# Reading a minibinder interface, substitution by substitution

The target is a 4-oxalocrotonate tautomerase domain-containing protein from Micrococcaceae, possibly represented here by just one domain. The starting design is a helical minibinder of 76 residues. None of these binders has been made or tested: structures and outcomes alike are computed.

Target sequence: MPHPYPQVLDVQVKDAKTKDTAISTAVQELIPEAVRSRTGISVTRRSITDFQVAVDVSVPCGEIHERVRI

Starting binder sequence: MSLEELKKFLKEKSPSGAGERALIFGVHSLAAKGKYSSKIIRELIKRQRKYHPKDYENFSDEDLEEIVKMVEEILQ

The predicted pose of the binder on its target:
Amino acid sequence: MPHPYPQVLDVQVKDAKTKDTAISTAVQELIPEAVRSRTGISVTRRSITDFQVAVDVSVPCGEIHERVRI
Amino acid sequence: MSLEELKKFLKEKSPSGAGERALIFGVHSLAAKGKYSSKIIRELIKRQRKYHPKDYENFSDEDLEEIVKMVEEILQ
């Protein structure tokens, strides 16, 4: 069964030592769709533990913009 | 294999993973477009430094040239 590429991933970080791995994994999962749609990726910190990683039309393709939006 | 060497090189000098994942995505984007040159790769790195300055603060000019070479090899 074909699996569509995700456009948004919610990431809950267990602790600081796993944060970069979790975010990088989520980014890696979104690269196929970001490349296909010629868009960038945003990493938005929503809280101490919660991040949203998304294909984002406001971000140029090939770039990742990391920001805080409490 | 060469992509993993680039990741290892970036991790040795980068205090976080933000610059690494941004550069890796940029490499995938260039590969998909099929358009690259030393100039295009250098502009990519320049933009990465602008958005992720802490991840590149420990890189010398020689280190940045090594990154360009690694990316060129990946894209061949």
């Amino acid at each position: 069964m074909p699996h569509p590429y995700p456009q948004v991933l919610d990431v809950q970080v267990k602790d600081a030592k796993t944060k970069d791995t979790a975010i990088s994994t989520a980014v890696q999962e979104l690269i196929p769709e970001a490349v296909r749609s010629r868009t960038g990726i945003s990493v938005t910190r929503r809280s101490i533990t919660d991040f949203q990683v998304a294909v984002d039309v406001s971000v140029p393709c090939g770039e990742i913009h990391e920001r805080v939006r409490i | 294999m060469s992509l993993e060497e680039l990741k290892k090189f970036l991790k040795e000098k980068s205090p976080s993973g933000a610059g690494e994942r941004a550069l890796i995505f940029g490499v995938h984007s260039l590969a998909a477009k099929g358009k690259y040159s030393s100039k295009i790769i250098r502009e990519l790195i320049k933009r990465q430094r602008k958005y992720h300055p802490k991840d590149y603060e420990n890189f010398s000019d020689e280190d940045l040239e090594e990154i360009v070479k690694m990316v060129e090899e990946i894209l061949q």

The binder lays its second helix against a target helix and the neighbouring strands. On that second helix, Arg21 forms salt bridges with target Asp20 and Glu66, hydrogen-bonds to Ser24, and lies along Ile23, Ser24, Val27 and Ile64. Binder Phe25 nestles among target Ile31, Ala34, Gly40, Ile41, Gly62, Glu63 and Ile64. Nearby, the backbone of binder Gly17 hydrogen-bonds to target Asp20, binder Ala22 touches target Ile64, and binder His28 rests on target Ile31. From the binder's third helix, Arg47 pairs with target Glu63 and Tyr51 leans on target His65.

All substitutions are in the binder. Each variant is built on, and compared with, the best design so far, called the baseline.

## 1. Arg21Lys and Phe25Trp

Are Arg21Lys and Phe25Trp together expected to enhance or reduce affinity?

Prediction: They are expected to reduce it greatly.

The variant has no reliable placement on the target, so its contacts cannot be read. Lysine keeps arginine's charge but lacks its broad hydrogen-bonding head, while tryptophan needs more room than phenylalanine. Either could disturb the second helix's fit, and the starting design remains the baseline.

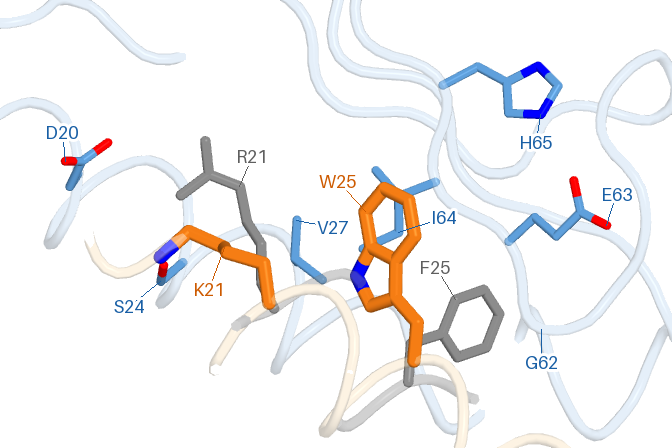
Arg21Lys and Phe25Trp are laid onto the earlier design's pose near target Asp20, Ser24, Val27 and Ile64, with old side chains gray, new ones orange and target residues blue. The close-ups each come from a single predicted structure, whose polar contacts are dashed; the text counts only contacts that most of the models share.

## 2. Tyr36Lys

What does Tyr36Lys do to binding?

Prediction: It enhances binding.

Position 36 sits in a binder loop, where neither residue keeps a lasting contact with the target. The contacts therefore offer no explanation, although lysine may suit a solvent-facing loop better than tyrosine does. Lys36 joins the baseline.

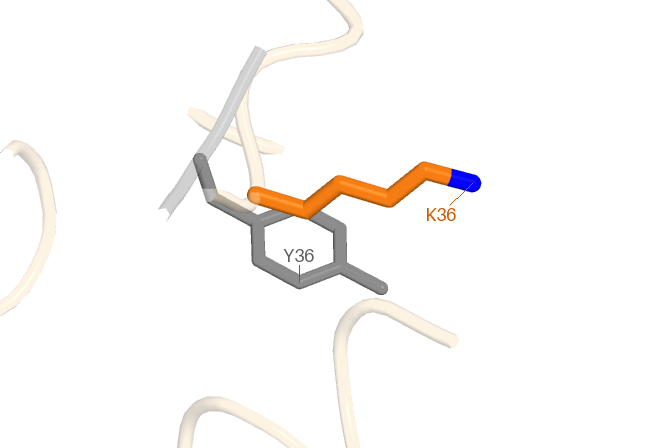
Tyr36Lys is shown with no target residue close enough to be drawn.

## 3. Phe25Arg and Lys33Gln

What happens to affinity with Phe25Arg and Lys33Gln?

Prediction: It drops sharply.

No dependable binding pose emerges. Lys33Gln removes a positive charge that lay close to target Arg38, which would ordinarily be welcome. Phe25Arg, however, brings a charge to a largely nonpolar site lined by target Ile31, Ile41 and Ile64. That seems the likelier problem, though the pair is not separated. Neither substitution is kept.

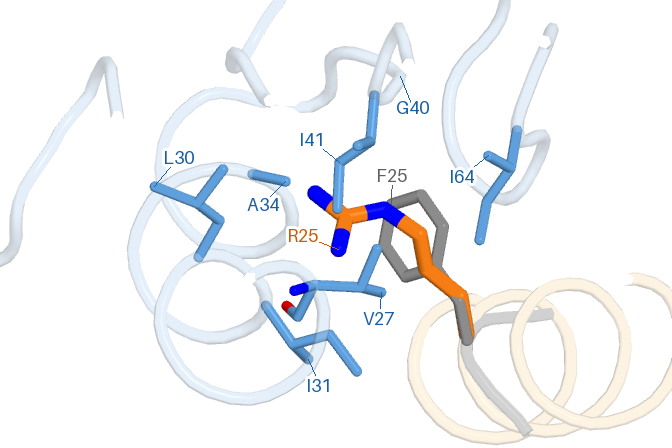
Phe25Arg is laid onto the earlier design's pose among target Val27, Ile31, Ala34, Ile41 and Ile64.

## 4. Gln48Tyr

Hypothetically, would Gln48Tyr make the binder better or worse at binding?

Prediction: Worse.

Gln48, on the third helix, only grazes target Gly62, whereas tyrosine hydrogen-bonds to that residue's backbone. The added bond does not explain a loss. Perhaps accommodating the ring, or taking polar groups out of water, costs more than the bond returns. Gln48 stays.

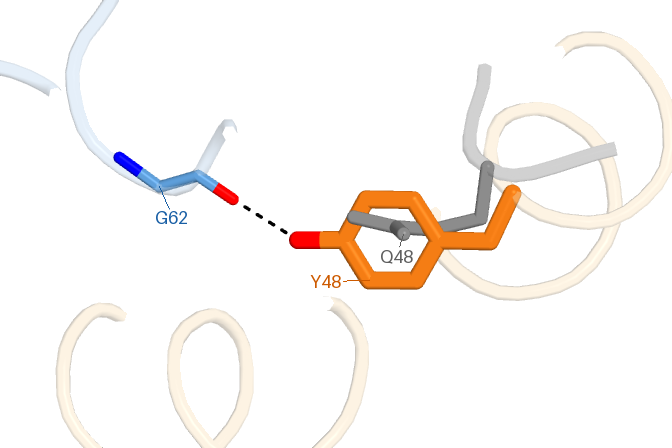
Gln48Tyr is shown beside target Gly62.

## 5. Arg21Lys and His28Phe

Do Arg21Lys and His28Phe give a stronger binder, a weaker binder or no change?

Prediction: A much weaker binder.

Again the binder finds no convincing position. Phenylalanine might seem a reasonable replacement for the histidine resting on target Ile31, but its own effect is hidden here. Both variants containing Lys21 have lost their pose, hinting that positive charge alone cannot reproduce arginine's links to target Asp20, Ser24 and Glu66. The baseline holds.

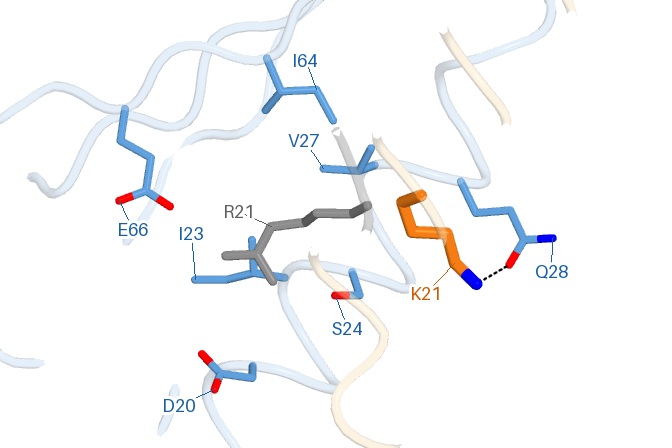
Arg21Lys is shown near target Asp20, Ser24, Val27, Ile64 and Glu66.

## 6. Ala22Pro, Phe25Tyr and Arg47Lys

Do Ala22Pro, Phe25Tyr and Arg47Lys weaken binding?

Prediction: Yes, severely.

The pose is too uncertain to interpret, and each substitution is a suspect. Proline can distort the second helix where Ala22 met target Ile64. Tyrosine adds a hydroxyl to a closely surrounded ring, and lysine alters the salt-bridge partner of target Glu63. All three are dropped.

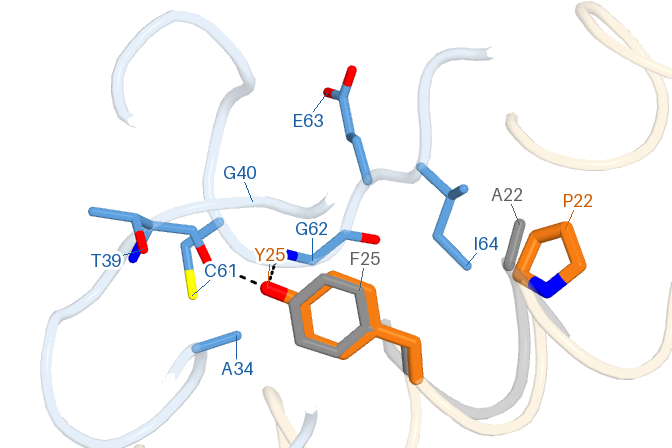
Phe25Tyr and Ala22Pro are shown near target Ala34, Gly40, Gly62, Glu63 and Ile64.

## 7. Gly17Ala and Phe25Ile

Should we expect Gly17Ala with Phe25Ile to enhance or reduce affinity?

Prediction: The pair is expected to reduce it substantially.

Ala17 settles against target Asp20, which glycine only brushes in this baseline. Ile25 keeps much of the ring's surroundings and adds target Val27, but no longer reaches Ala34 or Gly40. Binder Ala22 also loses touch with target Ile64. A shorter, branched side chain may fill this site poorly despite being hydrophobic, though Ile25 is not examined alone. The pair is set aside.

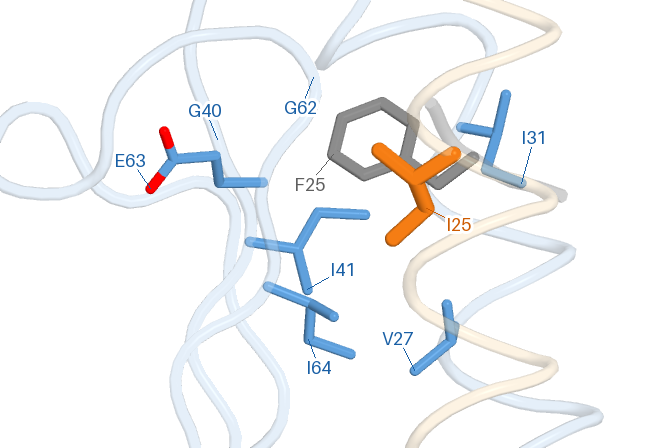
Phe25Ile is shown among target Val27, Ile31, Gly40, Ile41 and Ile64.

## 8. Gly17His and Arg21Leu

How do Gly17His and Arg21Leu affect binding?

Prediction: They impair it badly.

His17, like glycine, merely skims target Asp20 and Ser24. Leu21 rests on target Ser24 but gives up arginine's salt bridges, hydrogen bond and other packing. Binder His28 leaves target Ile31, while binder Phe25, Ala-sized Ser29 and Arg47 gain packing against target Val35, Cys61 and Glu63, respectively. Those gains apparently cannot replace what arginine supplied, and the baseline stands.

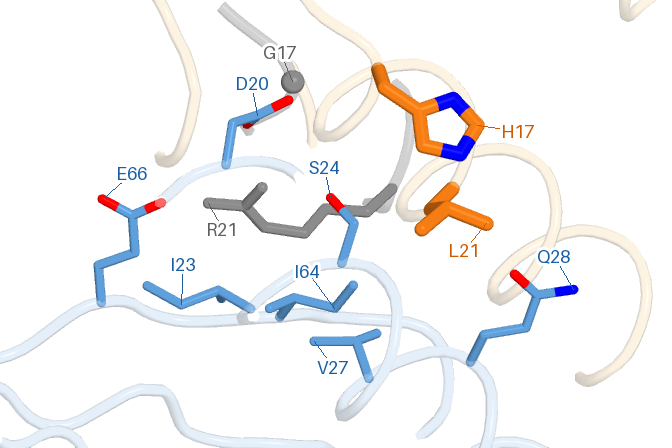
Arg21Leu and Gly17His are shown near target Asp20, Ile23, Ser24, Val27 and Glu66.

## 9. Gln48Asn

What does Gln48Asn do to affinity for the target?

Prediction: It leaves affinity about the same.

The shorter amide loses glutamine's glancing contact with target Gly62, which apparently contributes little. Together with the tyrosine result, this suggests that position 48 tolerates a modest polar side chain better than a bulky ring. The baseline keeps Gln48.

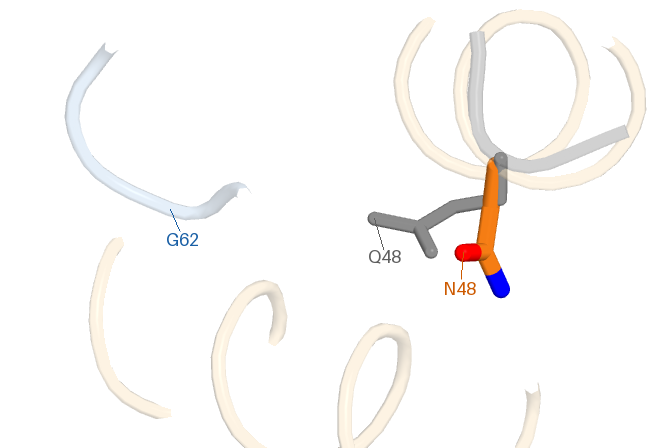
Gln48Asn is shown beside target Gly62.

## 10. Ser29Ala and Tyr51Gln

Would Ser29Ala and Tyr51Gln make binding worse or better?

Prediction: Better.

Ala29 has the same faint contact as serine with target Val35, Cys61 and Gly62, but alanine generally favors a helix more. At position 51, tyrosine's packing against target His65 gives way to glutamine touching and hydrogen-bonding to target Glu63. Helix stability, the new polar contact or both could account for the gain. Both substitutions enter the baseline.

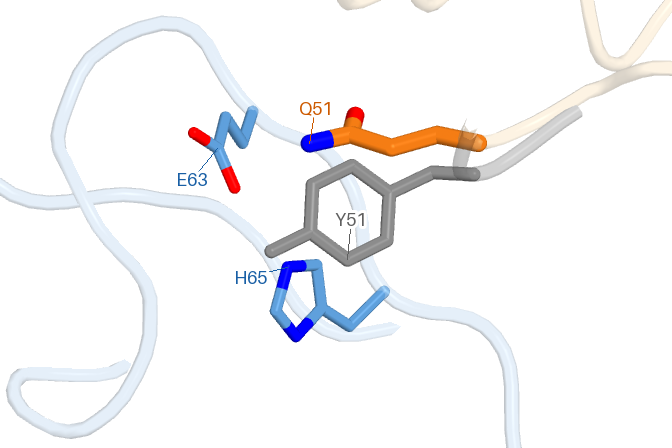
Tyr51Gln is shown with target Glu63 and His65.

## 11. Ser16Tyr and Gln51Lys

Where do Ser16Tyr and Gln51Lys belong: stronger binder, weaker binder or no change?

Prediction: Essentially no change.

Tyr16, in the loop before the second helix, makes no more of target Asp20 than serine did. Lys51 trades glutamine's hydrogen bond and packing at target Glu63 for a salt bridge. Binder Ala29 gains contact with target Cys61, while binder Ala22 loses target Ile64. These exchanges may roughly cancel, and neither substitution is retained.

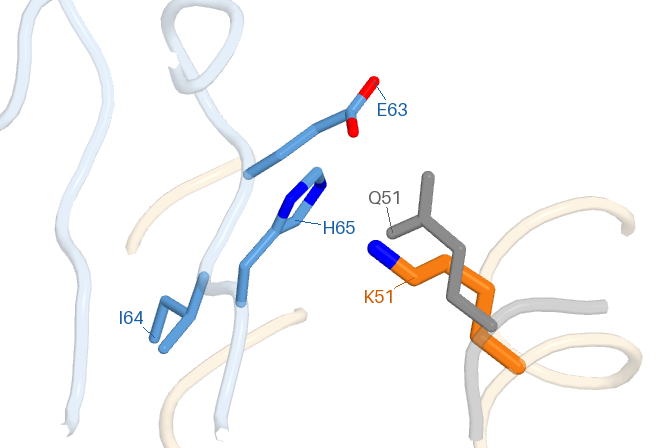
Gln51Lys is shown near target Glu63, Ile64 and His65.

## 12. Ile24Phe, Lys36Tyr and Gln51Tyr

Is binding weakened by Ile24Phe, Lys36Tyr and Gln51Tyr?

Prediction: Yes, by a large margin.

Phe24 loses isoleucine's light touch on target Gln28, Tyr36 has no persistent partner, and Tyr51 returns from target Glu63 to His65. Elsewhere, binder Gly26 and His52 gain hydrogen bonds to the backbones of target Gly62 and Ile64, and binder Arg47 gains a salt bridge with Glu63.

These contacts do not account for so large a loss. Two substitutions reverse changes from earlier improvements, including the individually favorable Lys36, and Phe24 might also strain the binder's own packing. The baseline is unchanged.

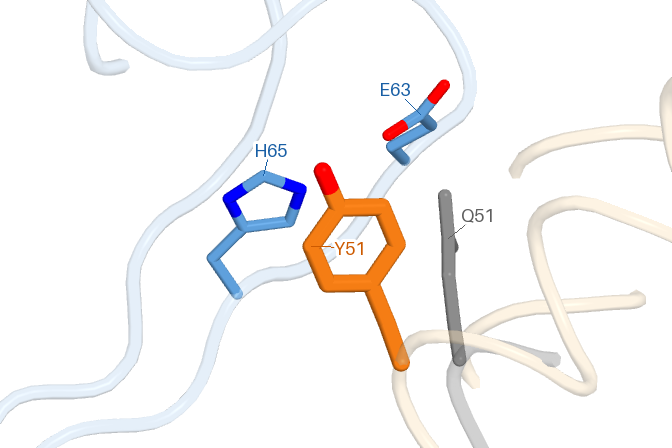
Gln51Tyr is shown with target Glu63 and His65.

## 13. Gln48Asn and Glu72Lys

Is the combination of Gln48Asn and Glu72Lys expected to enhance or reduce affinity?

Prediction: It is expected to enhance it.

Asn48 withdraws from target Gly62, and position 72, on the fifth helix, has no stable target contact before or after. Elsewhere, the backbone of binder Gly17 bonds to target Asp20, Arg47 pairs with target Glu63, and Gln51 moves from Glu63 to target His65.

Asn48 alone was neutral on an earlier baseline, so the charge reversal at 72 may act indirectly, but it is never isolated. Both are carried forward.

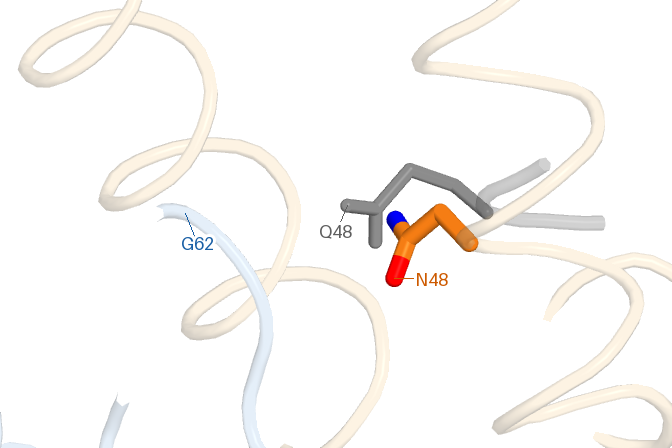
Gln48Asn is shown near target Gly62.

## 14. Gly17Ala, Lys33Gln and Lys35Leu

What effect do Gly17Ala, Lys33Gln and Lys35Leu have on binding?

Prediction: They enhance it.

Ala17 preserves the backbone hydrogen bond to target Asp20 and adds packing against it, while plausibly steadying the second helix. Positions 33, on that helix, and 35, in the following loop, lack lasting target contacts either way. All three join the baseline and share the credit.

Ala17 and Gln33 previously accompanied Phe25 replacements, so this result strengthens the suspicion that losing phenylalanine caused those setbacks.

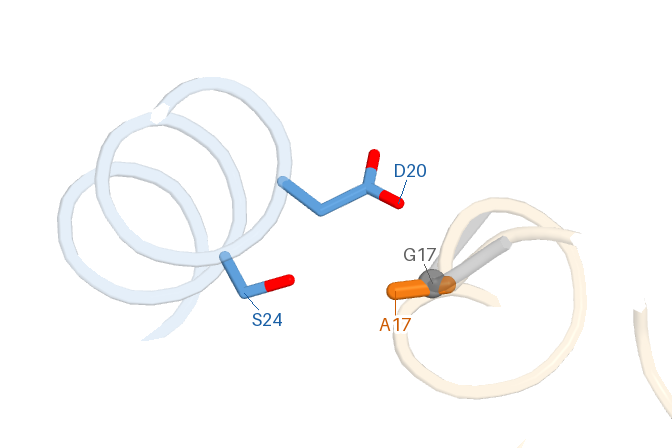
Gly17Ala is shown with target Asp20 and Ser24.

## 15. Ala17Asn, Arg21His and Gln51Ile

How does affinity respond to Ala17Asn, Arg21His and Gln51Ile?

Prediction: It falls steeply.

Asn17 loses alanine's backbone bond and packing at target Asp20. His21 still touches and hydrogen-bonds to target Ser24, but the salt bridges and remaining packing disappear. Ile51 keeps target His65 and adds Glu63. Histidine is shorter than arginine and usually uncharged, making it a likely contributor to the loss. None of these substitutions is adopted.

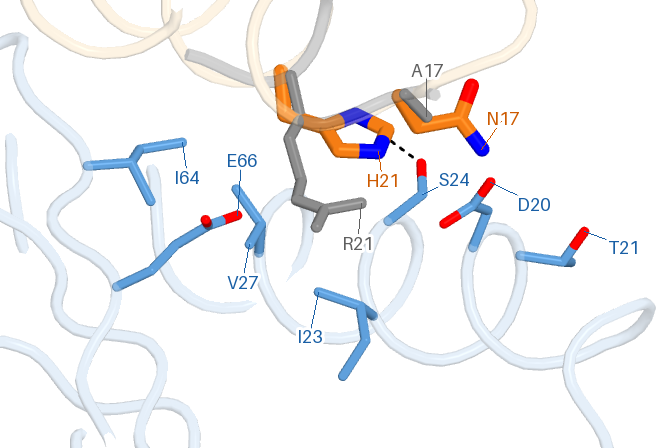
Arg21His and Ala17Asn are shown near target Asp20, Ser24, Val27, Ile64 and Glu66.

## 16. Gly26Ala, Arg49Lys and Lys69Ser

Would the binder do better or worse with Gly26Ala, Arg49Lys and Lys69Ser?

Prediction: Worse.

On the second helix, Ala26 presses against target Gly62, which glycine only approached. Positions 49 and 69, on the third and fifth helices, have no regular target partners in either design. The added methyl could crowd a close backbone approach, or the other changes could unsettle the binder; the contacts cannot decide. The baseline remains.

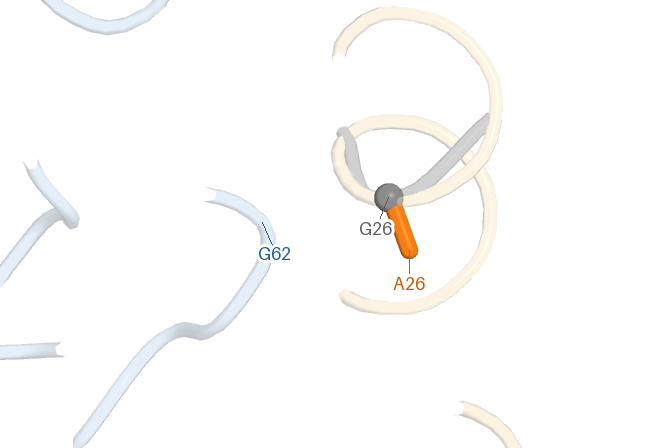
Gly26Ala is shown beside target Gly62.

## 17. Arg21Gln

Does Arg21Gln yield a stronger binder, a weaker binder or no change?

Prediction: A far weaker binder.

Glutamine touches target Ser24 and Val27 and hydrogen-bonds to the Ser24 backbone, but loses the salt bridges to Asp20 and Glu66 and the packing against Ile23 and Ile64. The disturbance spreads: binder Ala17 releases target Asp20, and His28 releases target Ile31. New contacts from binder Phe25, Gly26 and Ala29 to target Val35, Gly62 and Cys61 do not compensate.

This substitution isolates Arg21, which stays. Considering the lysine variants too, its value probably combines charge, reach and hydrogen-bonding shape.

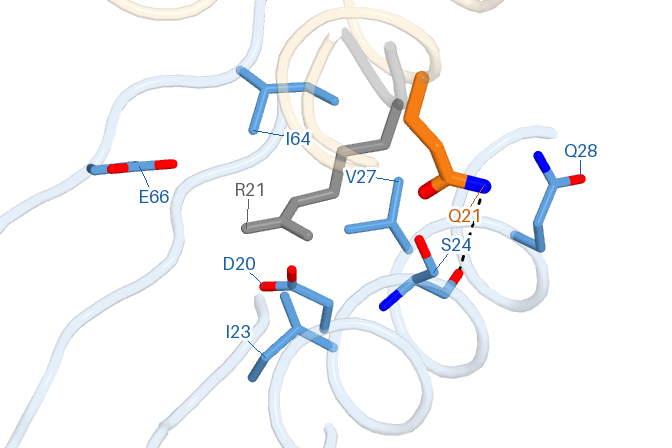
Arg21Gln is shown among target Asp20, Ile23, Ser24, Val27, Ile64 and Glu66.

## 18. Ala32Gly and Leu44Gln

Do Ala32Gly and Leu44Gln make binding weaker?

Prediction: Yes, they do.

Gly32 remains at the fringe of target Val35, as alanine was, but glycine can loosen the second helix. On the third helix, Gln44 turns leucine's marginal contact with target Gly62 into a hydrogen bond to its backbone. Binder Ala29 gains target Cys61, while Ala17 loses its backbone bond to target Asp20. The pair is not kept.

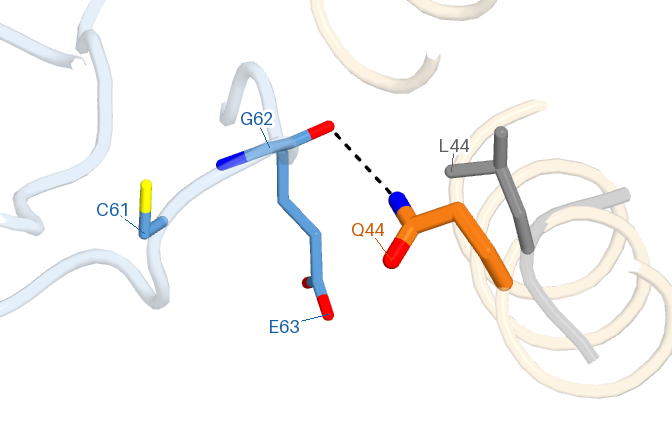
Leu44Gln is shown near target Cys61, Gly62 and Glu63.

## 19. Leu44Gln

On its own, is Leu44Gln expected to enhance or reduce affinity?

Prediction: It is expected to do neither.

Gln44 again bonds to the backbone of target Gly62, and binder His52 gains contact with target Glu66, without a net benefit. This points to Ala32Gly, alone or in combination, as the cause of the preceding loss. Leu44 stays.

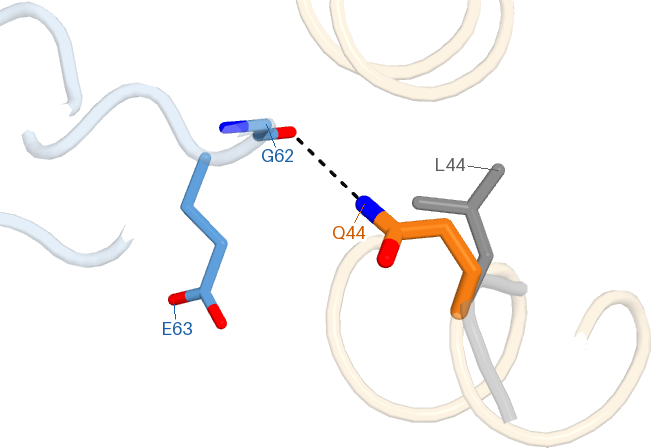
Leu44Gln is shown with target Gly62 and Glu63.

## The final design

The best design is variant 14, which has a confidently modelled interface and is predicted to bind far better than the start. It carries Gly17Ala, Ser29Ala, Lys33Gln, Lys35Leu, Tyr36Lys, Gln48Asn, Tyr51Gln and Glu72Lys.

Final binder sequence: MSLEELKKFLKEKSPSAAGERALIFGVHALAAQGLKSSKIIRELIKRNRKQHPKDYENFSDEDLEEIVKMVKEILQ

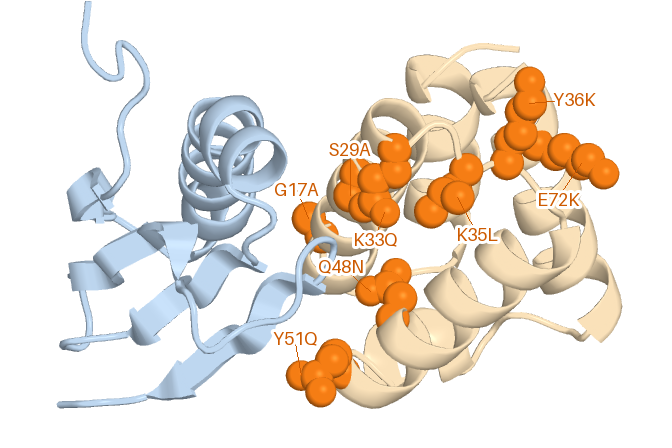
The whole final complex is shown with the target pale blue, the binder pale orange and the side chains that differ from the start as orange spheres.

## What this target wants from a binder

The predictions favor arginine at binder position 21, bridging target Asp20 and Glu66 while lying along the nonpolar surface beside them. They also favor phenylalanine at 25, seated among target Ile31, Ala34, Gly40, Ile41 and Ile64. Every variant replacing either fares much worse, although Phe25 is never changed alone.

Around these anchors, the favored binder places small alanines at 17 and 22 against target Asp20 and Ile64, and His28 against Ile31. Along the target strand, Arg47 pairs with Glu63, Gln51 rests on His65, and His52 hydrogen-bonds to the Ile64 backbone. Lysine is preferred over tyrosine at binder loop position 36, even without a target contact.

The predictions argue against a bulky ring at 48 and, less directly, against glycine at 32 or proline at 22. Extra contacts with target Gly62 bring no predicted gain, so the favored course is to preserve Arg21 and Phe25 and refine the binder around them.